A nanobody against ribosomal protein bS18-alanine N-acetyltransferase

The surface this nanobody covers runs from a largely hydrophobic helix and its neighbouring loops across several strands, where aromatic and charged side chains lie close together. It belongs to the [ribosomal protein bS18]-alanine N-acetyltransferase of Pseudomonadota.

Target sequence: MSAELKPPGEAPLVRFRPMNLTDVPNVIAVERASYPFPWSEGVFRDCIRVGYLCRVVDVDGEVGGYGIMSYGAGEAHILNICVRSDLRGQGIGRRLMHFLIERARAAQMQDVFLEVRPSNPVAIALYASLGFTRIGIRKAYYQAAGGREDALVYKLSLRPA

Starting nanobody: EVQLVESGGRLVRTGGSLRLSCAASGFTRGLLNMGWFRQAPGKEREVVAAINLLLGDTWHADFVKGRFTISRDNAKNTVYLQMNSLKPEDTAVYYCAATRFMWPLDPSINAYWGQGTQVTVSS

Predicted complex (target, then binder):
Amino acid sequence: MSAELKPPGEAPLVRFRPMNLTDVPNVIAVERASYPFPWSEGVFRDCIRVGYLCRVVDVDGEVGGYGIMSYGAGEAHILNICVRSDLRGQGIGRRLMHFLIERARAAQMQDVFLEVRPSNPVAIALYASLGFTRIGIRKAYYQAAGGREDALVYKLSLRPA
Amino acid sequence: EVQLVESGGRLVRTGGSLRLSCAASGFTRGLLNMGWFRQAPGKEREVVAAINLLLGDTWHADFVKGRFTISRDNAKNTVYLQMNSLKPEDTAVYYCAATRFMWPLDPSINAYWGQGTQVTVSS
Repeated sequence: MSAELKPPGEAPLVRFRPMNLTDVPNVIAVERASYPFPWSEGVFRDCIRVGYLCRVVDVDGEVGGYGIMSYGAGEAHILNICVRSDLRGQGIGRRLMHFLIERARAAQMQDVFLEVRPSNPVAIALYASLGFTRIGIRKAYYQAAGGREDALVYKLSLRPA
Repeated sequence: EVQLVESGGRLVRTGGSLRLSCAASGFTRGLLNMGWFRQAPGKEREVVAAINLLLGDTWHADFVKGRFTISRDNAKNTVYLQMNSLKPEDTAVYYCAATRFMWPLDPSINAYWGQGTQVTVSS
């Protein structure tokens, strides 16, 4: 009867902040819940140590996702991007993509690359809406049940028109 | 720019062993895969072995499985190809390649290439 006295309509506070080593346990929890073939904890720690751009999606003080991008020599590569499943459908993935793209632009990269499974049409649609175009296929790149799955390679040019 | 320098190619007898090295220099931050291709005269270039520099996974072509092993020096951007039980059909120019993509190399990918090192296996 009184169990649902939450205030109406407050949007969660979403920030994209640096990933610290202390975030890794919570990042791993999201990774393992999100992918059948997750990265290991060691890989996330290595990304931080190597100096890749590693960001946490902070939602009201909790880890709601992450993005990892490597860049140099005119190229930015989005290596892993994830929004926690209960937070999807709220535009957070698009906002995170915009954040990563603008960081690549600020670092004067010329192109942004990513790879995506053909079996992920939601992500493909998002990337297309952001101006990414498919430039190739990498045969049997992703681990999958019963074998491997191809990767679609996408590029966004950051060059002035 | 990234520069790749192969070394270690030479003449060896059938059944012999050889170790190739590939050193990456220049702007190497963000390299994610390195590996070896080979090209025999009149043949197309083919992938031999690859290593993911972030995940540590290795891949070897079926025609070299059990004979060749790719490895790396984590302290340096150097990748090795240990080649055992060499056969005359292993005679080729061996090329080092590197890319910023997460998945194994293939011939169609944009990659940085070395100049190659000749391996000759005599009967």

Numbering is sequential along each chain and follows no antibody scheme. Each candidate makes a replacement in one of the binding loops (CDR1, CDR2 or CDR3) of the running best and is compared with that design. All structures and outcomes are computed rather than measured, with each replacement's effect inferred from a model's assessment of the interface.

The first candidate changes CDR3. With W103F in place, the binder is predicted to outbind the starting design. The tryptophan rests against target Y141. Phenylalanine keeps that contact, adds a backbone hydrogen bond to Y141, and reaches target E115, R138 and V153. Nearby, binder P104 settles against Y141 and binder L105 gains a backbone hydrogen bond to R138. The smaller ring probably lets the loop sit closer, and W103F is carried forward.

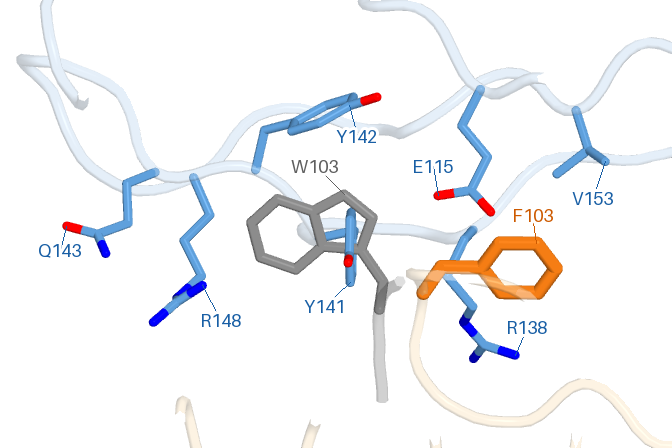
W103F among target E115, R138, Y141 and V153, with the old side chain gray, the new one orange and target residues blue. Each close-up shows one of several predicted models, with close polar atoms joined by dashes; the text follows the consensus of the predictions, so the two can differ.

The R100L variant, also in CDR3, is one to drop: it is predicted to bind far worse. The arginine lies against target H77, on a strand, and makes a backbone hydrogen bond to it. Leucine could in principle keep a backbone bond, yet the binder can no longer be placed reliably. This suggests that arginine's length or charge matters too.

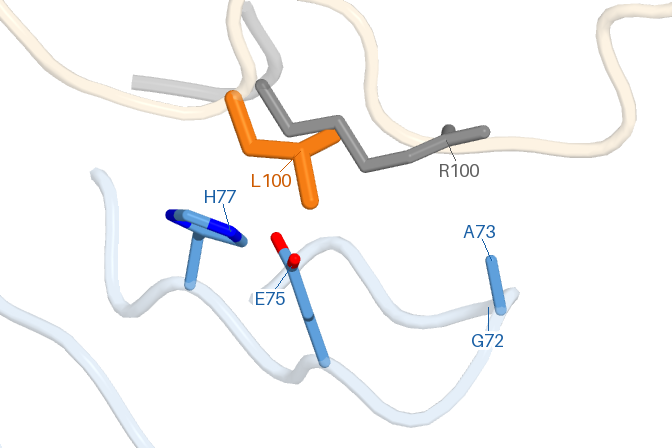
R100L laid onto the earlier design's pose, beside target G72, A73, E75 and H77.

Once L54R is made in CDR2, the modelled interaction is severely undermined. The leucine sits against target W39 and the helix residues V43 and C47. The variant has no dependable pose to inspect, but a likely cause is the cost of pushing a long, charged side chain into a hydrophobic patch.

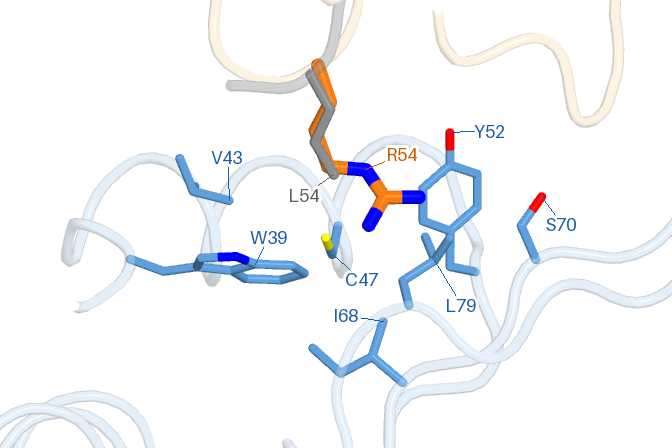
L54R superimposed on the earlier design's pose, with target W39, V43 and C47.

Bottom line on M102R, in CDR3: much poorer predicted binding. In the running best, methionine contacts target W39, L79 and E115 and forms backbone hydrogen bonds with E115 and Y141. Arginine might seem a good partner for the glutamate, but no convincing complex emerges. Its charge probably suits W39 and L79 too poorly.

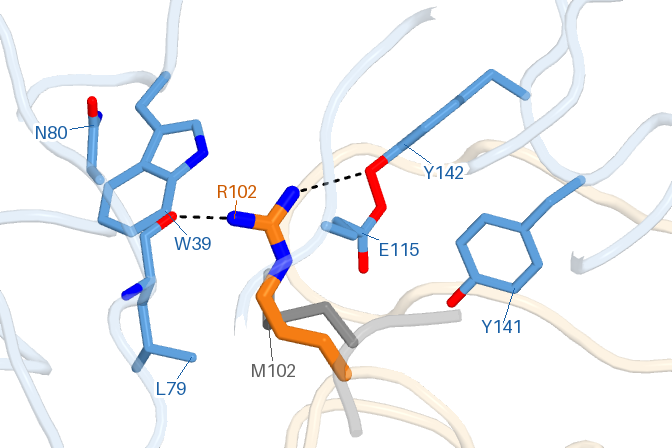
M102R with target W39, L79, E115 and Y141.

The short version for L32G, in CDR1: worse binding is expected. Leucine touches target L79, whereas glycine holds no lasting contact. Binder R100 picks up a contact with target E75, but binder L105 loses its backbone bond to target R138. Removing the side chain plausibly leaves a gap and loosens the loop, so L32 stays.

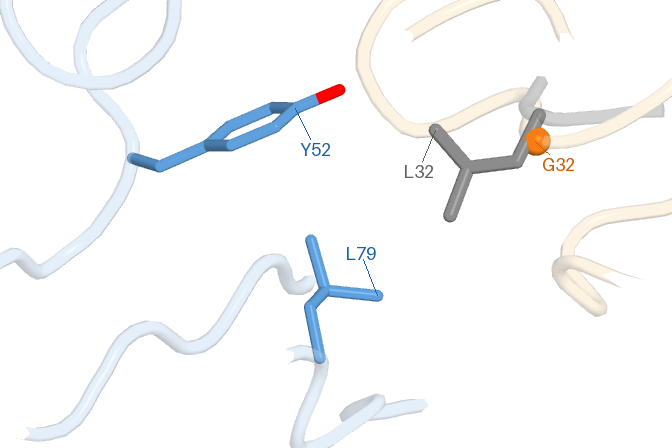
L32G beside target Y52 and L79.

With L54V in place, the binder is predicted to fall far short of the running best. Valine keeps this CDR2 position hydrophobic, yet the binding pose becomes uncertain. It is shorter than leucine and branches nearer the backbone, so it may fail to reach target W39, V43 and C47. Taken with L54R, this suggests that the patch selects for shape as well as hydrophobicity.

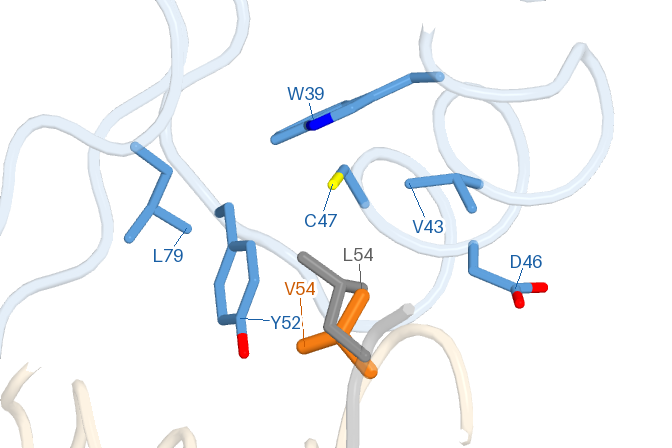
L54V laid onto the earlier design's pose, near target W39, V43 and C47.

The R100E variant is set aside, with far weaker computed binding. Where arginine leans on target H77, glutamate gives no trustworthy arrangement of the two chains. A negative charge near target E75 may be unwelcome. Neutral leucine also does badly here, however, so the loss of arginine itself is the simpler explanation.

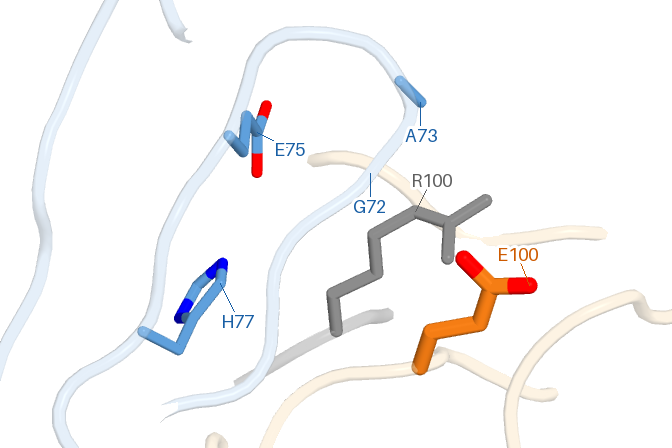
R100E with target G72, A73, E75 and H77.

Once N110E is made in CDR3, the predicted interaction is weakened. Asparagine forms a hydrogen bond with target E75, and the replacement puts a negative charge beside that same carboxylate. Binder I109 gains a contact with target R138, while binder L105 loses its backbone bond there. Trading a hydrogen bond for repulsion is the probable cost, and N110 is retained.

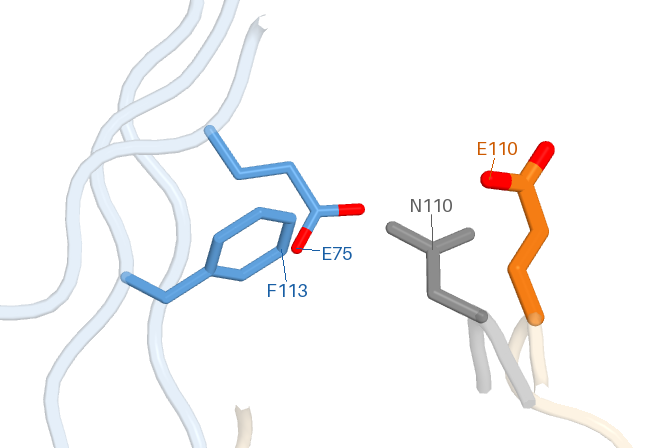
N110E beside target E75 and F113.

Bottom line on F103S: improved binding in the prediction. Serine gives up the ring's contact with target V153 and the backbone bond to target Y141, though it still touches Y141 and R138. In exchange it hydrogen-bonds to target E115 and R138 and adds a backbone bond to E115. Elsewhere, binder R100 meets target E75, and binder L105 loses its bond to R138. From tryptophan to phenylalanine to serine, this charged corner seems to prefer less bulk, and probably welcomes the hydroxyl. F103S joins the running best.

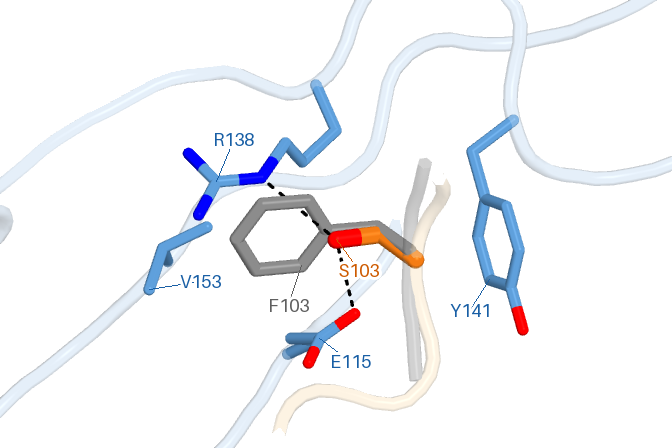
F103S among target E115, R138, Y141 and V153.

The short version for R100F: binding is predicted to be worse. Phenylalanine preserves both the contact and the backbone bond with target H77, but touches target A73 in place of E75. Binder N110 loses its hydrogen bond to E75, and binder R29 shifts its bond from the backbone of target Y71 to that of G51. Losing hold of E75 may explain the decline.

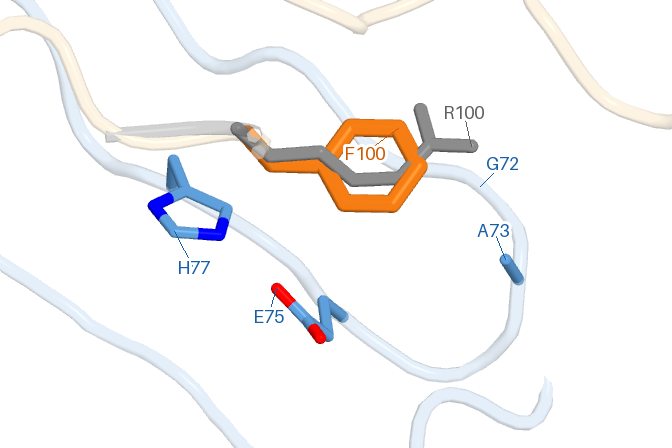
R100F beside target G72, A73, E75 and H77.

With R100Y in place, the modelled binder underperforms the running best by a wide margin. Tyrosine also keeps the contact and backbone bond with target H77, while target E75 again loses touch with binder positions 100 and 110. The contacts do not clearly explain why it fares worse than phenylalanine. Both rings suggest that holding H77 alone is not enough.

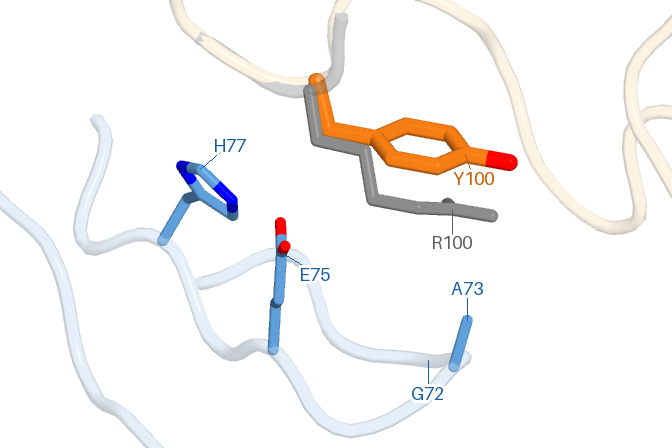
R100Y near target G72, A73, E75 and H77.

The L105P variant, in CDR3, is a keeper, predicted to bind the target better. Neither leucine nor proline makes a persistent target contact here, so direct contacts do not explain the gain. Elsewhere, binder R29 gains a hydrogen bond to the backbone of target G51, and binder R100 comes against target G72. Proline restricts the backbone and may steady a useful loop shape. This candidate becomes the running best.

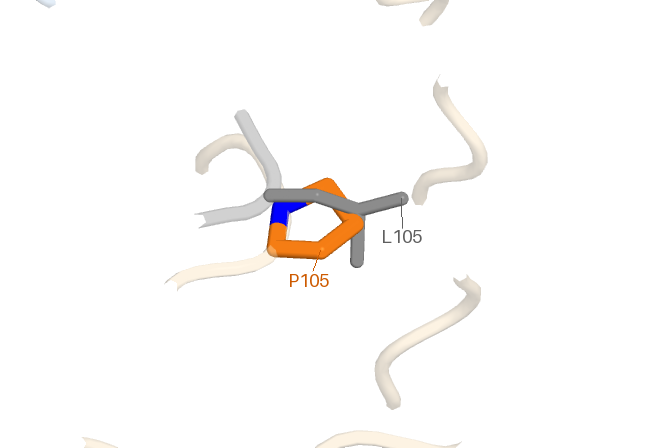
L105P, with no target residue close enough to be drawn.

Once N110K is made, the computed interaction stays about as it is in the running best. Lysine replaces the hydrogen bond to target E75 with close contact and a salt bridge, and binder I109 gains a contact with target G136. A salt bridge need not beat a hydrogen bond, since charged groups pay to shed water. Alongside N110E, this suggests that E75 accepts either a neutral or a positive donor. The asparagine stays.

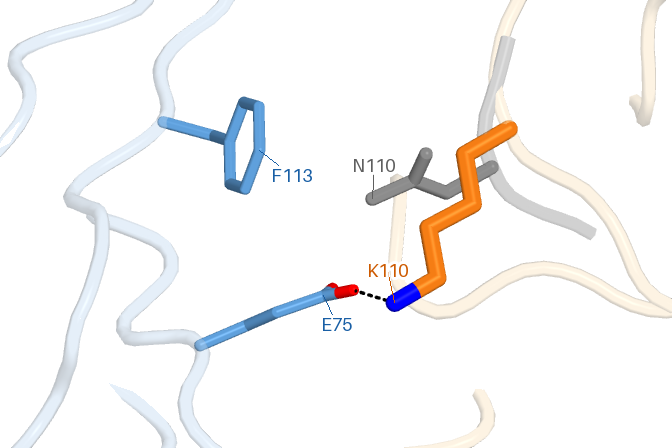
N110K with target E75 and F113.

Bottom line on Y112W, at the end of CDR3: poorer predicted binding. Tyrosine only grazes target A73, and tryptophan finds no stable contact. So small a change hardly accounts for the result, though the larger ring might disturb the base of the loop.

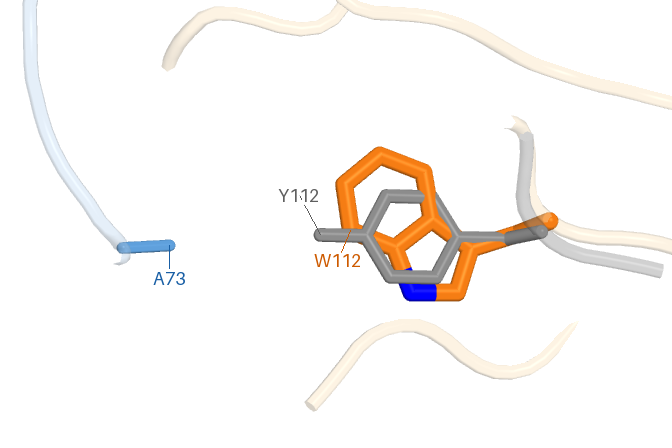
Y112W beside target A73.

The short version for R29S, in CDR1: essentially no change is expected. Arginine hydrogen-bonds to the backbone of target G51, whereas serine merely brushes target Y71. The arginine's bond changes partners between candidates, which fits a minor role. The running best keeps R29.

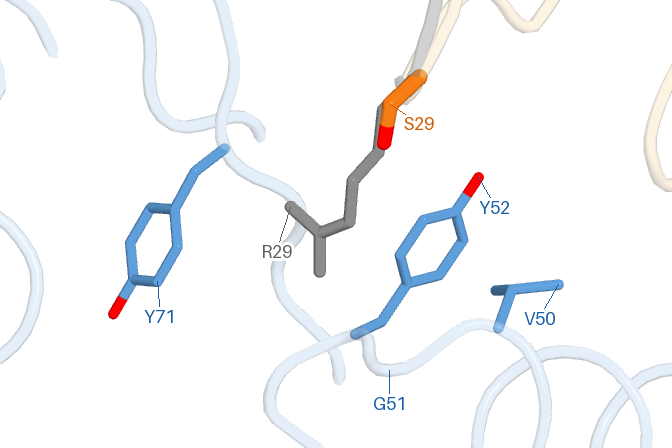
R29S near target V50, G51, Y52 and Y71.

The best design overall is the L105P candidate, which differs from the start by W103S, reached through phenylalanine, and L105P. It is predicted to bind far better than the starting nanobody, and its interface is modelled with confidence.

Final nanobody: EVQLVESGGRLVRTGGSLRLSCAASGFTRGLLNMGWFRQAPGKEREVVAAINLLLGDTWHADFVKGRFTISRDNAKNTVYLQMNSLKPEDTAVYYCAATRFMSPPDPSINAYWGQGTQVTVSS

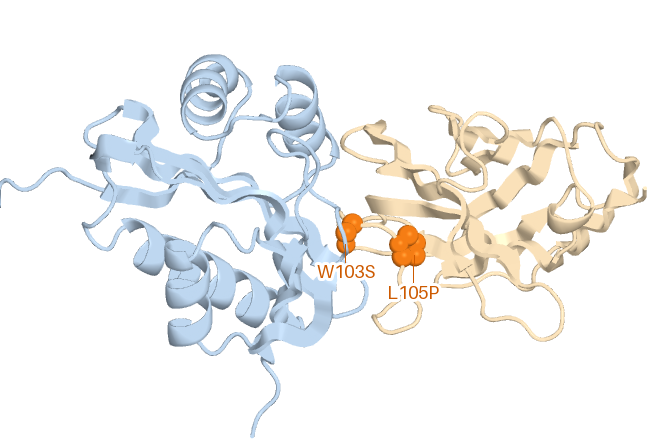
The whole final complex, with the target pale blue, the binder pale orange and the side chains that differ from the start as orange spheres.

The predictions favor a binder that meets the target's hydrophobic surface, around W39, V43, C47 and L79, with well-fitted nonpolar side chains. Binder L54, M102 and L32 serve this role, with L55 alongside. Along the strands, they favor arginine at binder position 100, against target H77, and a hydrogen-bond donor such as asparagine or lysine at 110, facing target E75. A small polar residue does best at 103, by target E115 and R138, with proline at 105 and tyrosine kept at 112. Binder F101 and the salt bridge from binder D106 to target R138 also belong to the final interface, although no candidate tests them, while position 29 tolerates serine.

The changes to avoid, by the same predictions, are arginine at 54 or 102, a shorter side chain at 32 or 54, a bulky ring at 103, a negative charge facing target E75, and the loss of arginine at 100.